Researcher: The target is the toxin-antitoxin system HicB family antitoxin from Chromatium okenii.

Target sequence: MNTMIYRGYTAHVEYDERDQILFGRVLGIKAIIGFHGETVAELRQDFENAIDFMIEDCHKNGKNPEQPVDGKIMLDVPPEVHGAVLVAVQTAGTSLNQWAAKEPLIYLMFSTLPF

Starting nanobody, numbered sequentially along the chain: QVQLVESGGGLVQAGGSLRLSCAASERTFGIYLMGWFRQAPGKEREFVAAIRLKSGRTDYADSVKGRFTISRDNNKNTISLQMNSLKPEDTAVYYCAAKELIFTESGVYTEIHWGQGTQVTVSS

Predicted starting complex, target first:
Amino acid sequence: MNTMIYRGYTAHVEYDERDQILFGRVLGIKAIIGFHGETVAELRQDFENAIDFMIEDCHKNGKNPEQPVDGKIMLDVPPEVHGAVLVAVQTAGTSLNQWAAKEPLIYLMFSTLPF
Amino acid sequence: QVQLVESGGGLVQAGGSLRLSCAASERTFGIYLMGWFRQAPGKEREFVAAIRLKSGRTDYADSVKGRFTISRDNNKNTISLQMNSLKPEDTAVYYCAAKELIFTESGVYTEIHWGQGTQVTVSS
């Protein structure tokens, strides 16, 4: 798992061997926040600086910083779709949350329609 | 869109010196590597020198080691190439280049930006 965590924000990190550069992007928010470094220490410092700057900028402008998604979604679905999801969950032998995490609930609901 | 602005090219006698400069046109948060390439007539573009903007680590082509020095000014997003002991073989169009990490909602990718080039002519 290639992640860093700071002040409640999670970022995905990658390494590019060609240029020997590490880079990352903050997950779970609409804003695009990227950072990079040549070492893990530089990468973490750049990540923390980016988050600190975003939070400070929001506070100076009287705004709340964007919070990461909490992994909860609510969907209104037709009864026949609801029934199909229940059967799929039962057939897989898992919970709804685990089933939806492996095969995203939004994708299934759109893909089960005859379009 | 990052633009690279070059200066300092010209005509010089063998054994002379020239200093090239290249400035990035805007805040270059994602640029991590800058450098110089050159292209002589009828030849492929070749690497000359590069500098990593955060660490200052430099790399040089063997043909210019000891004669050329690349440097940076992070406060101005500018790099320079000091070219000493110039030879007729150094005659070429010199291009500034920068590698940038572009962060998007769909992913992260590397983009290479090129300057317009500046002519360096070394007479014998």

Modeller: Every structure and binding effect here is a computer prediction, not a measurement.

Researcher: What does p.Ile31Val + p.Ser55Asp, in the binder's CDR1 and CDR2, do?

Modeller: It is predicted to diminish binding. Ser55 hydrogen-bonds to target Glu38 through its backbone and side chain. Aspartate loses those bonds and brings a negative charge close to target Glu38 and Glu42, so repulsion is a likely cause. Position 31 only grazes target His36 either way. The starting design remains the template.

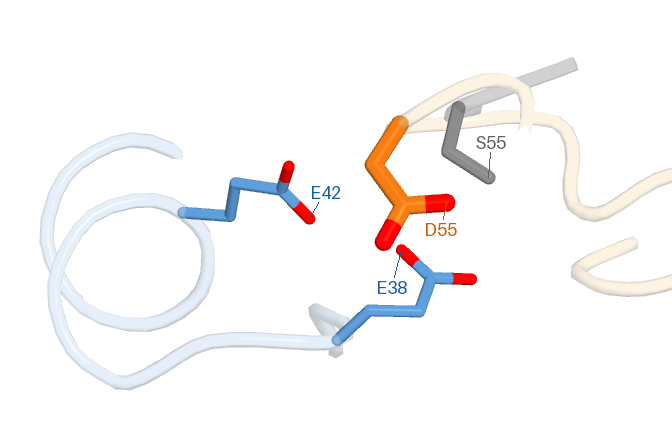
Close-up of p.Ser55Asp, with the old side chain in gray, the new one in orange, and target Glu38 and Glu42 in blue. Throughout, dashed lines are the polar contacts of just the one model drawn; only those that persist from model to model count as bonds in the text.

Researcher: How about p.Gly30Ser + p.Lys99Arg + p.Tyr109Ser, in CDR1 and CDR3?

Modeller: This variant comes out behind in the prediction. Arg99 keeps the lysine's salt bridge to target Asp19 and even avoids its closeness to positively charged target Arg18. Position 30 still just brushes target His36, and neither residue at 109 makes a lasting contact. The contacts don't explain the loss.

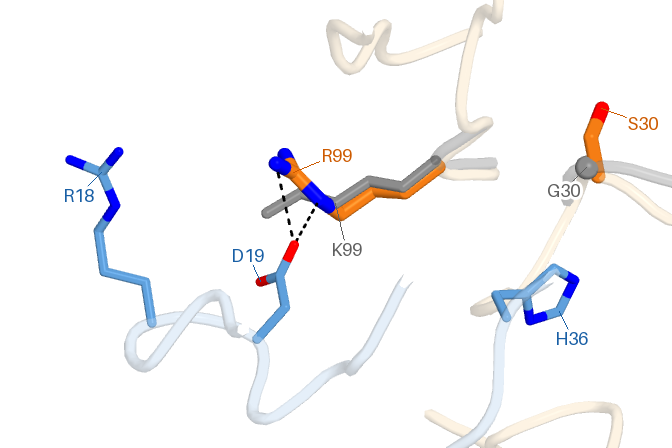
The changes p.Lys99Arg + p.Gly30Ser, with target Arg18, Asp19 and His36.

Researcher: And p.Tyr32Asn + p.Arg52Ser, in CDR1 and CDR2?

Modeller: A large predicted loss, with no reliable placement of the binder. In the template, Tyr32 lies against target Asp19 and Ile21 and hydrogen-bonds to Asp19, while Arg52 bonds to that aspartate's backbone and rests against target Glu38. The shorter replacements probably cannot span these gaps, though their effects can't be separated.

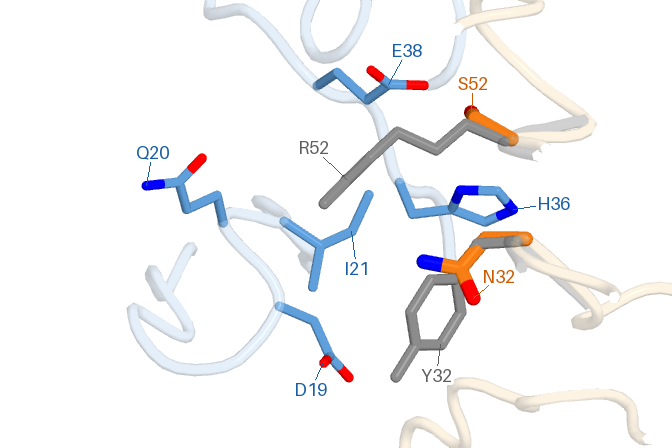
The p.Tyr32Asn + p.Arg52Ser variant laid onto the template's pose, with target Asp19, Ile21 and Glu38.

Researcher: What happens with p.Tyr32Phe + p.Thr110Ile, in CDR1 and CDR3?

Modeller: The pair is predicted to boost binding, and this variant becomes the template. Phe32 gives up the hydroxyl's hydrogen bond but keeps its ring against target Asp19 and Ile21. Where Thr110 only skims target Asp16 and Arg18, Ile110 settles against Asp19. Elsewhere, binder Ser55 loses its backbone bond to target Glu38, and binder Lys99 is no longer close to target Arg18. Added packing may help, but neither change is isolated.

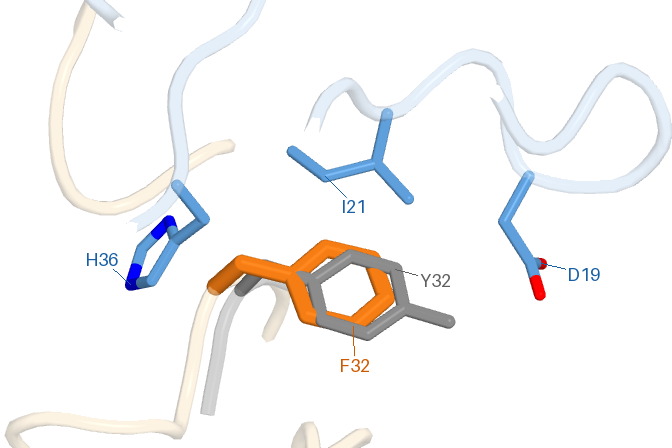
The change p.Tyr32Phe beside target Asp19, Ile21 and His36.

Researcher: On that template, what about p.Gly30Asn + p.Ser106Pro?

Modeller: Predicted binding is essentially unchanged, so the template stays. Asn30 touches target His36 as lightly as glycine does, and Pro106 in CDR3 drops a faint contact with target Arg25. Binder Ser55 regains its backbone bond to target Glu38, with no evident net benefit. Both changed positions appear peripheral.

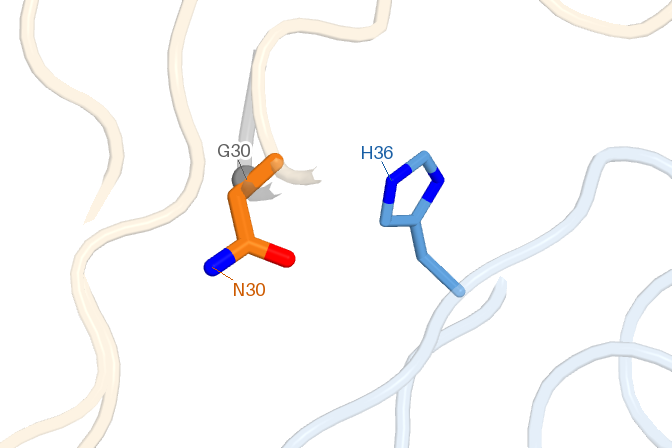
The change p.Gly30Asn beside target His36.

Researcher: How does p.Phe32Lys + p.Arg57Gln + p.Thr104Asp fare, with a change in each CDR?

Modeller: It is a much poorer predicted binder, and its position on the target is uncertain. It removes the ring that covers target Asp19 and Ile21, along with the charge Arg57 uses for a salt bridge to target Glu38. Either could matter. Thr104 holds target Arg25 through its backbone, so the aspartate's role is harder to judge.

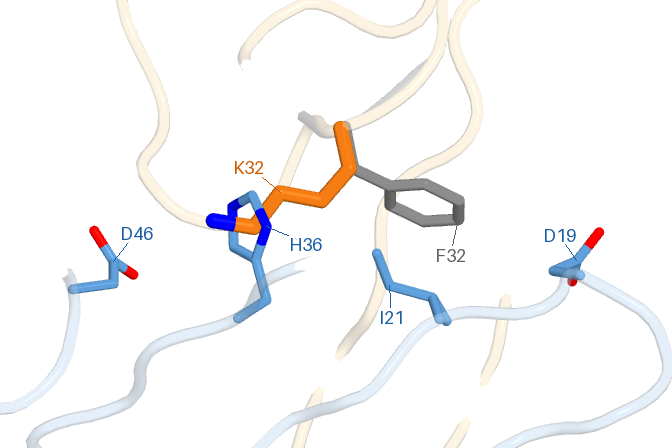
The change p.Phe32Lys, laid onto the template's pose, with target Asp19, Ile21 and His36.

Researcher: What is the effect of p.Arg52His + p.Leu101His + p.Phe103Met?

Modeller: The predicted effect is strongly negative, and no dependable complex emerges. In the template's CDR3, Leu101 sits against target Phe23 and His36, and Phe103 against target Phe23 and Gly34. A polar histidine and a flexible methionine may suit that patch poorly. His52 also lacks the reach of the arginine, which hydrogen-bonds to the target backbone at Asp19 and Gln20.

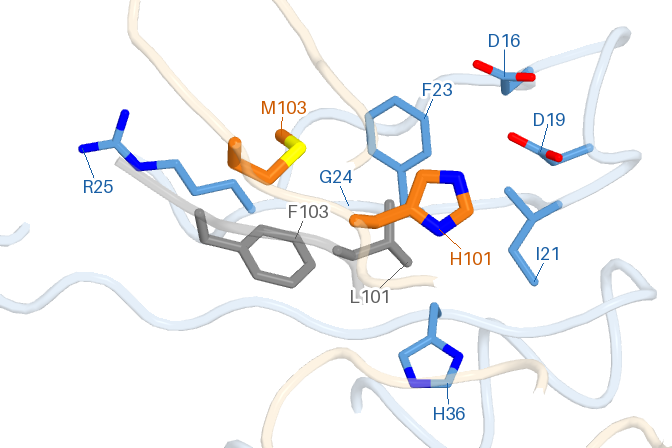
The changes p.Phe103Met + p.Leu101His, laid onto the template's pose, with target Ile21, Phe23, Arg25 and His36.

Researcher: And p.Lys54Gln + p.Lys99Tyr + p.Leu101Trp, in CDR2 and CDR3?

Modeller: It comes out far behind in the prediction, without a trustworthy pose. The template's Lys54 forms a salt bridge with target Asp46, as Lys99 does with target Asp19, and neutral replacements cannot. Tryptophan may also be too bulky for the leucine's place by target Phe23 and His36.

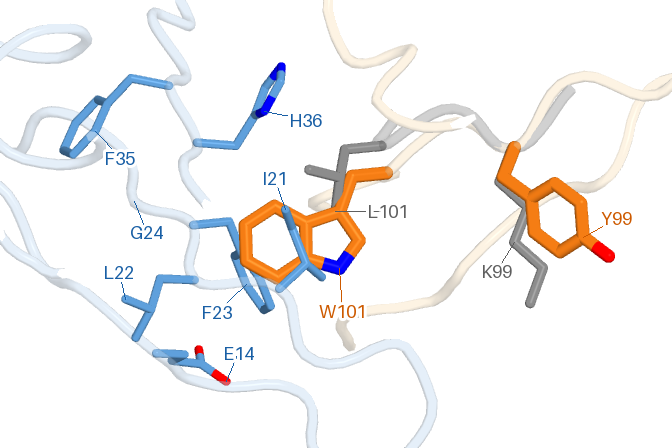
The changes p.Leu101Trp + p.Lys99Tyr, laid onto the template's pose, with target Ile21, Phe23, Phe35 and His36.

Researcher: What does p.Gly30Phe + p.Ile31Leu + p.Phe103Tyr give?

Modeller: A predicted tie, so it isn't carried forward. Phe30 reaches target Gly34, while position 31 stays marginal. Tyr103 hydrogen-bonds to the target backbone at Gly24 and Phe35 and lies against Arg25, Ile32 and Gly34, leaving Phe23. Binder Ile110 also meets target Asp16. The new contacts may only repay the cost of taking a hydroxyl out of water.

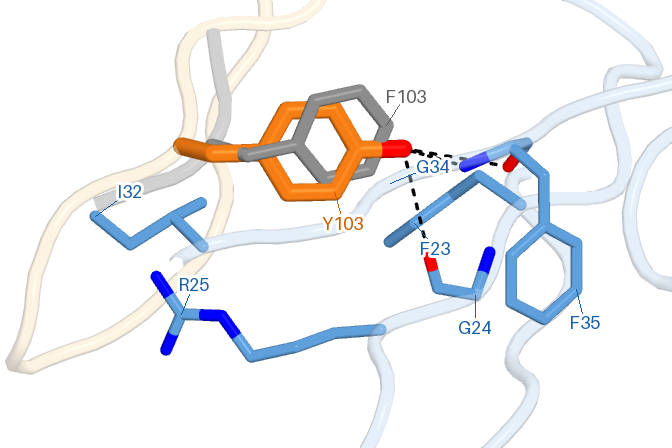
The change p.Phe103Tyr among target Phe23, Gly24, Arg25, Ile32, Gly34 and Phe35.

Researcher: How about p.Ser55Ala + p.Phe103Leu + p.Glu105Lys?

Modeller: That is predicted to diminish binding sharply, leaving the pose unresolved. Alanine lacks the hydroxyl that bonds to target Glu38, and leucine lacks the flat ring that lies over target Phe23 and Gly34. Glu105 has a backbone bond to target Arg25, so a lysine there might meet repulsion. Any of these could contribute.

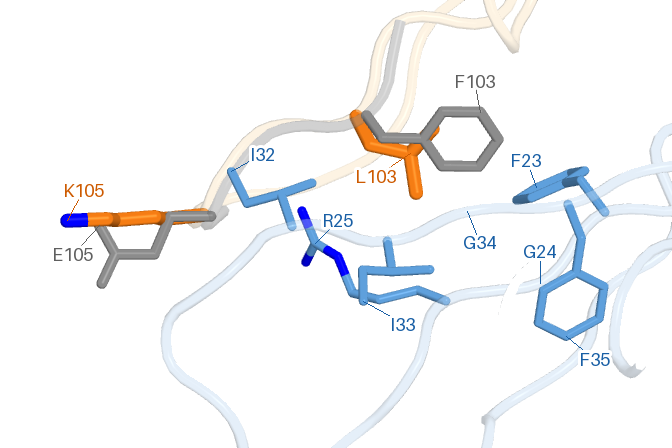
The changes p.Phe103Leu + p.Glu105Lys, with target Phe23, Arg25, Ile32 and Gly34.

Researcher: Within CDR3, what does p.Leu101Asn + p.Thr104Trp do?

Modeller: It brings a large predicted loss, and the binder can't be placed with confidence. Asparagine puts a polar amide where leucine fits against target Phe23 and His36, plausibly spoiling a hydrophobic contact. Tryptophan adds bulk where Thr104 makes its backbone bond to target Arg25, which may compound the problem.

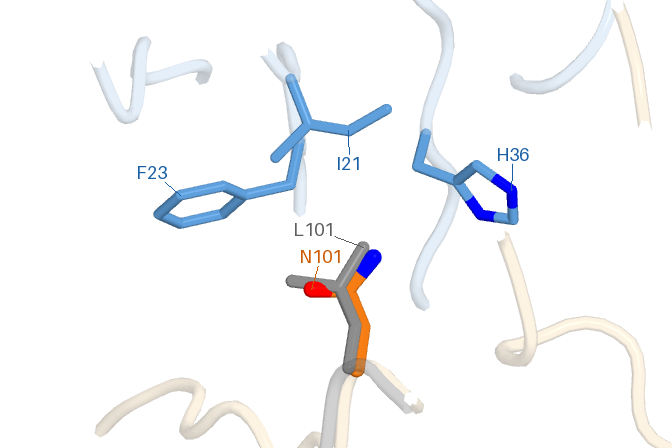
The change p.Leu101Asn beside target Ile21, Phe23 and His36.

Researcher: And p.Ser55His + p.Lys99Asn?

Modeller: This is a far poorer predicted binder, and its pose shifts. Asn99 loses the salt bridge to target Asp19, only brushing it and target Met109. His55 still touches target Glu38 but hydrogen-bonds to Glu42 instead, and the salt bridge to Glu38 passes from binder Arg57 to Arg52. The rearranged contacts apparently don't make up for those lost.

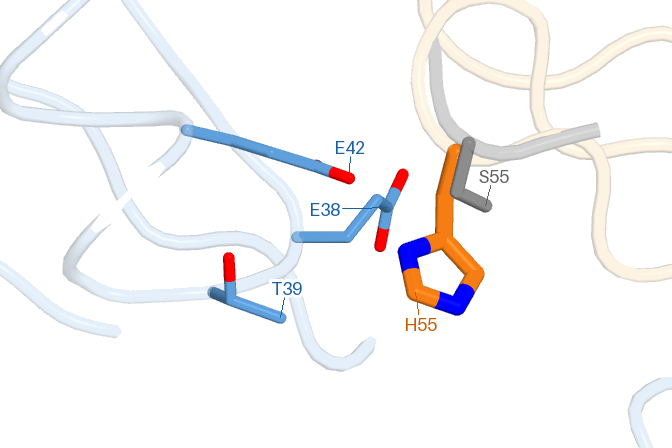
The change p.Ser55His, with the old binder laid onto the new pose, near target Glu38, Thr39 and Glu42.

Researcher: What comes of p.Phe32Tyr + p.Arg52Gln + p.Ile110Leu?

Modeller: A strongly negative predicted effect, with no credible docked arrangement. Tyrosine at 32 already fits in the starting design, so suspicion falls on the others. Glutamine may fail to reach the target backbone at Asp19 and Gln20 as Arg52 does, and leucine's different branching may alter the fit against target Asp19.

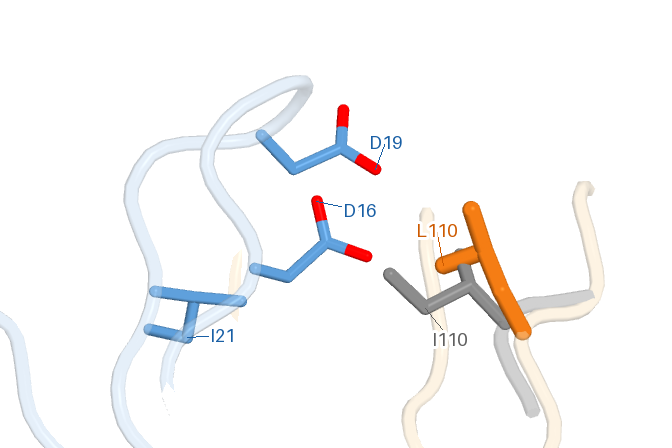
The change p.Ile110Leu, laid onto the template's pose, with target Asp16, Asp19 and Ile21.

Researcher: How does p.Arg52Asn + p.Glu105Asp compare with the template?

Modeller: It falls far behind in the prediction. Asn52 stays against target Glu38 and hydrogen-bonds to it, but the bonds to the target backbone at Asp19 and Gln20 disappear. Asp105 preserves the backbone bond to target Arg25. That points to the arginine, and agrees with its earlier replacements.

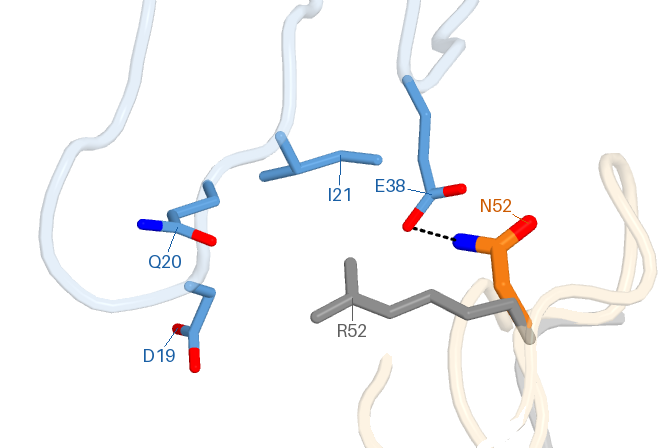
The change p.Arg52Asn, with target Asp19, Gln20, Ile21 and Glu38.

Researcher: What about p.Phe32Ile + p.Val108Ile, in CDR1 and CDR3?

Modeller: The predicted loss is large, and the pose is uncertain. Both positions stay hydrophobic, so shape is the likelier issue. A branched isoleucine may not cover target Asp19 and Ile21 as the ring does, and enlarging Val108 could crowd its neighbour, target Phe23.

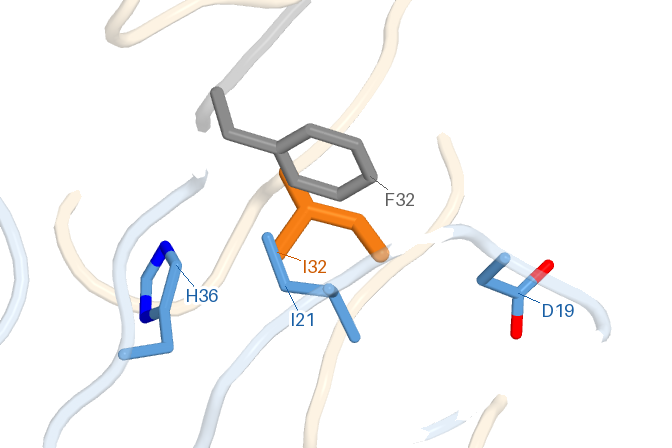
The change p.Phe32Ile beside target Asp19, Ile21 and His36.

Researcher: And p.Phe32Tyr + p.Thr104Lys + p.Glu105Trp?

Modeller: It comes out about level in the prediction, and the template is kept. Tyr32 restores the hydrogen bond to target Asp19, while binder Phe103 and Ile110 lose their packing against target Phe23 and Asp19, respectively. Lys104 and Trp105 both retain backbone bonds to target Arg25, which may be why such different side chains can fit.

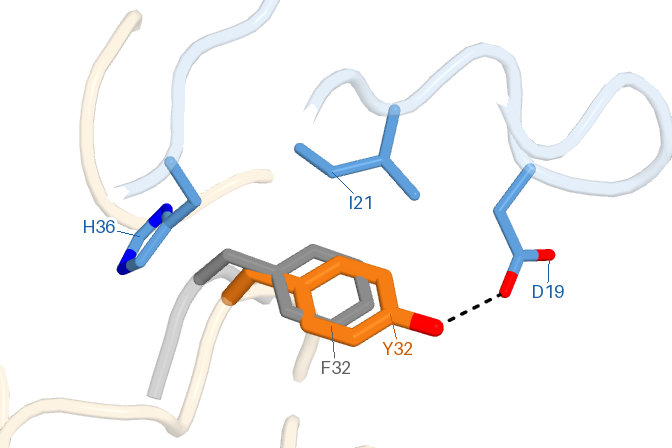
The change p.Phe32Tyr beside target Asp19, Ile21 and His36.

Researcher: What does p.Phe29Ser + p.Val108Thr do, in CDR1 and CDR3?

Modeller: It gives a better predicted binder, which becomes the template. Ser29 keeps the backbone hydrogen bond to target His36, which needs no ring. Thr108, close to valine in shape, still rests against target Phe23. With the contacts unchanged, the source of the gain is unclear.

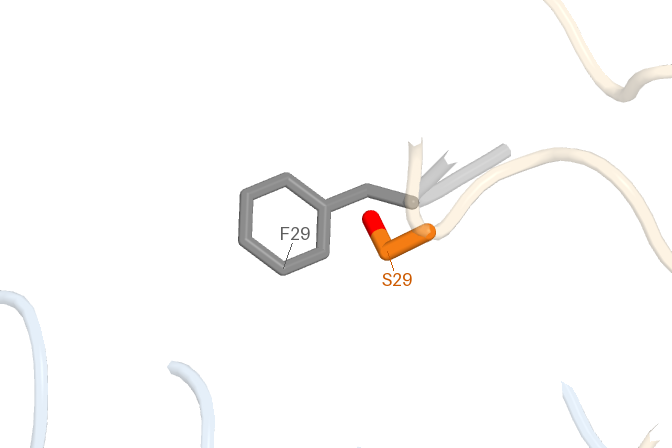
The change p.Phe29Ser, with no target residue near enough to be drawn.

Researcher: How does p.Gly30Ser + p.Leu33Arg + p.Lys54Arg fare, in CDR1 and CDR2?

Modeller: The predicted effect is positive, and all three changes join the template. Like the lysine, Arg54 lies against target His36, bonds to its backbone and forms a salt bridge with target Asp46. It also adds a hydrogen bond to the His36 side chain. Ser30 remains marginal, position 33 has no persistent contact before or after, and binder Phe103 slips off target Phe23. Arginine's broad guanidinium group at 54 is a plausible contributor, though it isn't tested alone.

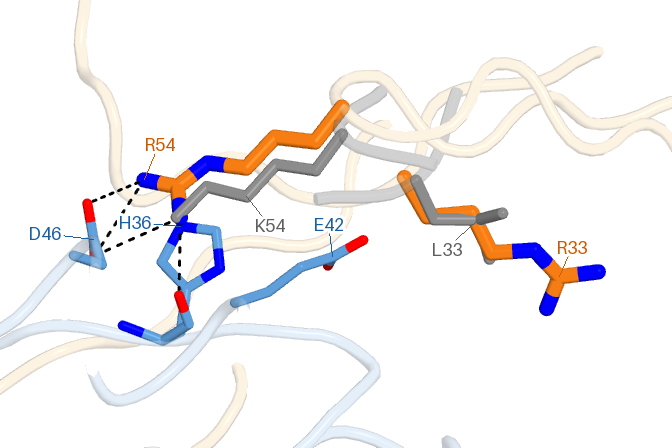
The changes p.Lys54Arg + p.Leu33Arg, with target His36, Glu42 and Asp46.

Researcher: And p.Arg54Phe + p.Ile110Val?

Modeller: It is predicted to diminish binding greatly. Phe54 touches target His36, Gly37, Glu38 and Glu42, but cannot supply the hydrogen bonds or the salt bridge to Asp46. The smaller Val110 hardly reaches target Asp16 and Asp19, where isoleucine fits closely. Binder Arg52 also loses its bonds to the target backbone, and Arg57 its salt bridge. New contacts from binder Arg33, Phe103 and Gly107, to target Asp19, Phe23 and Arg25 respectively, apparently don't compensate.

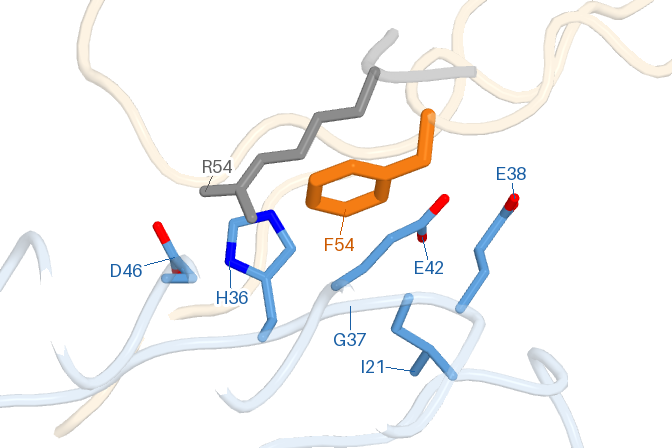
The change p.Arg54Phe, with target His36, Gly37, Glu38, Glu42 and Asp46.

Researcher: Which design is best overall?

Modeller: The one carrying p.Phe29Ser + p.Gly30Ser + p.Tyr32Phe + p.Leu33Arg + p.Lys54Arg + p.Val108Thr + p.Thr110Ile. It is a far better predicted binder than the start, with a confidently modelled interface.

Its sequence is: QVQLVESGGGLVQAGGSLRLSCAASERTSSIFRMGWFRQAPGKEREFVAAIRLRSGRTDYADSVKGRFTISRDNNKNTISLQMNSLKPEDTAVYYCAAKELIFTESGTYIEIHWGQGTQVTVSS

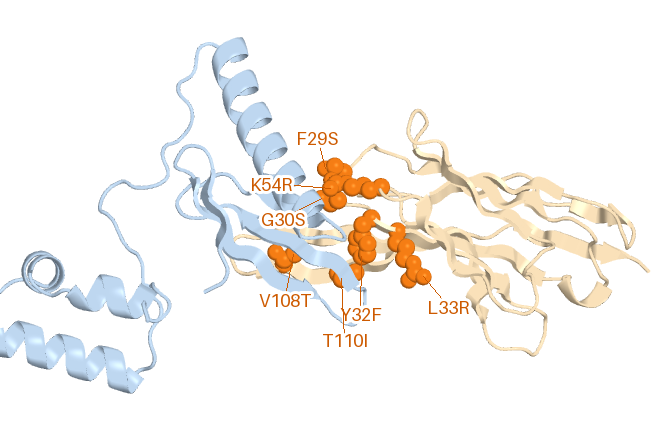
The whole final complex, with the target in pale blue, the binder in pale orange and side chains that differ from the start as orange spheres.

Researcher: So what does this target want from a binder?

Modeller: Since the changes come in groups, each position's role is inferred. The predictions favor positive side chains facing the target's acids: binder Arg54 at Asp46 and His36, Arg57 at Glu38, and Lys99 at Asp19. They also favor a long Arg52 reaching the target backbone at Asp19 and Gln20, and a small, neutral Ser55 bonding to target Glu38.

For packing, they favor an aromatic ring at binder position 32 over target Asp19 and Ile21, leucine at 101 against target Phe23 and His36, and phenylalanine or tyrosine at 103 over target Gly34. A compact threonine or valine at 108 and isoleucine at 110 complete the surface. Binder positions 29, 104 and 105 bond through their backbones and allow more variety.

The predictions argue against replacing the binder's Arg52, removing the charge at 54 or 99, putting an acid at 55, losing the ring at 32 or 103, or making 101 polar or bulky. Extra contacts alone don't guarantee a predicted gain.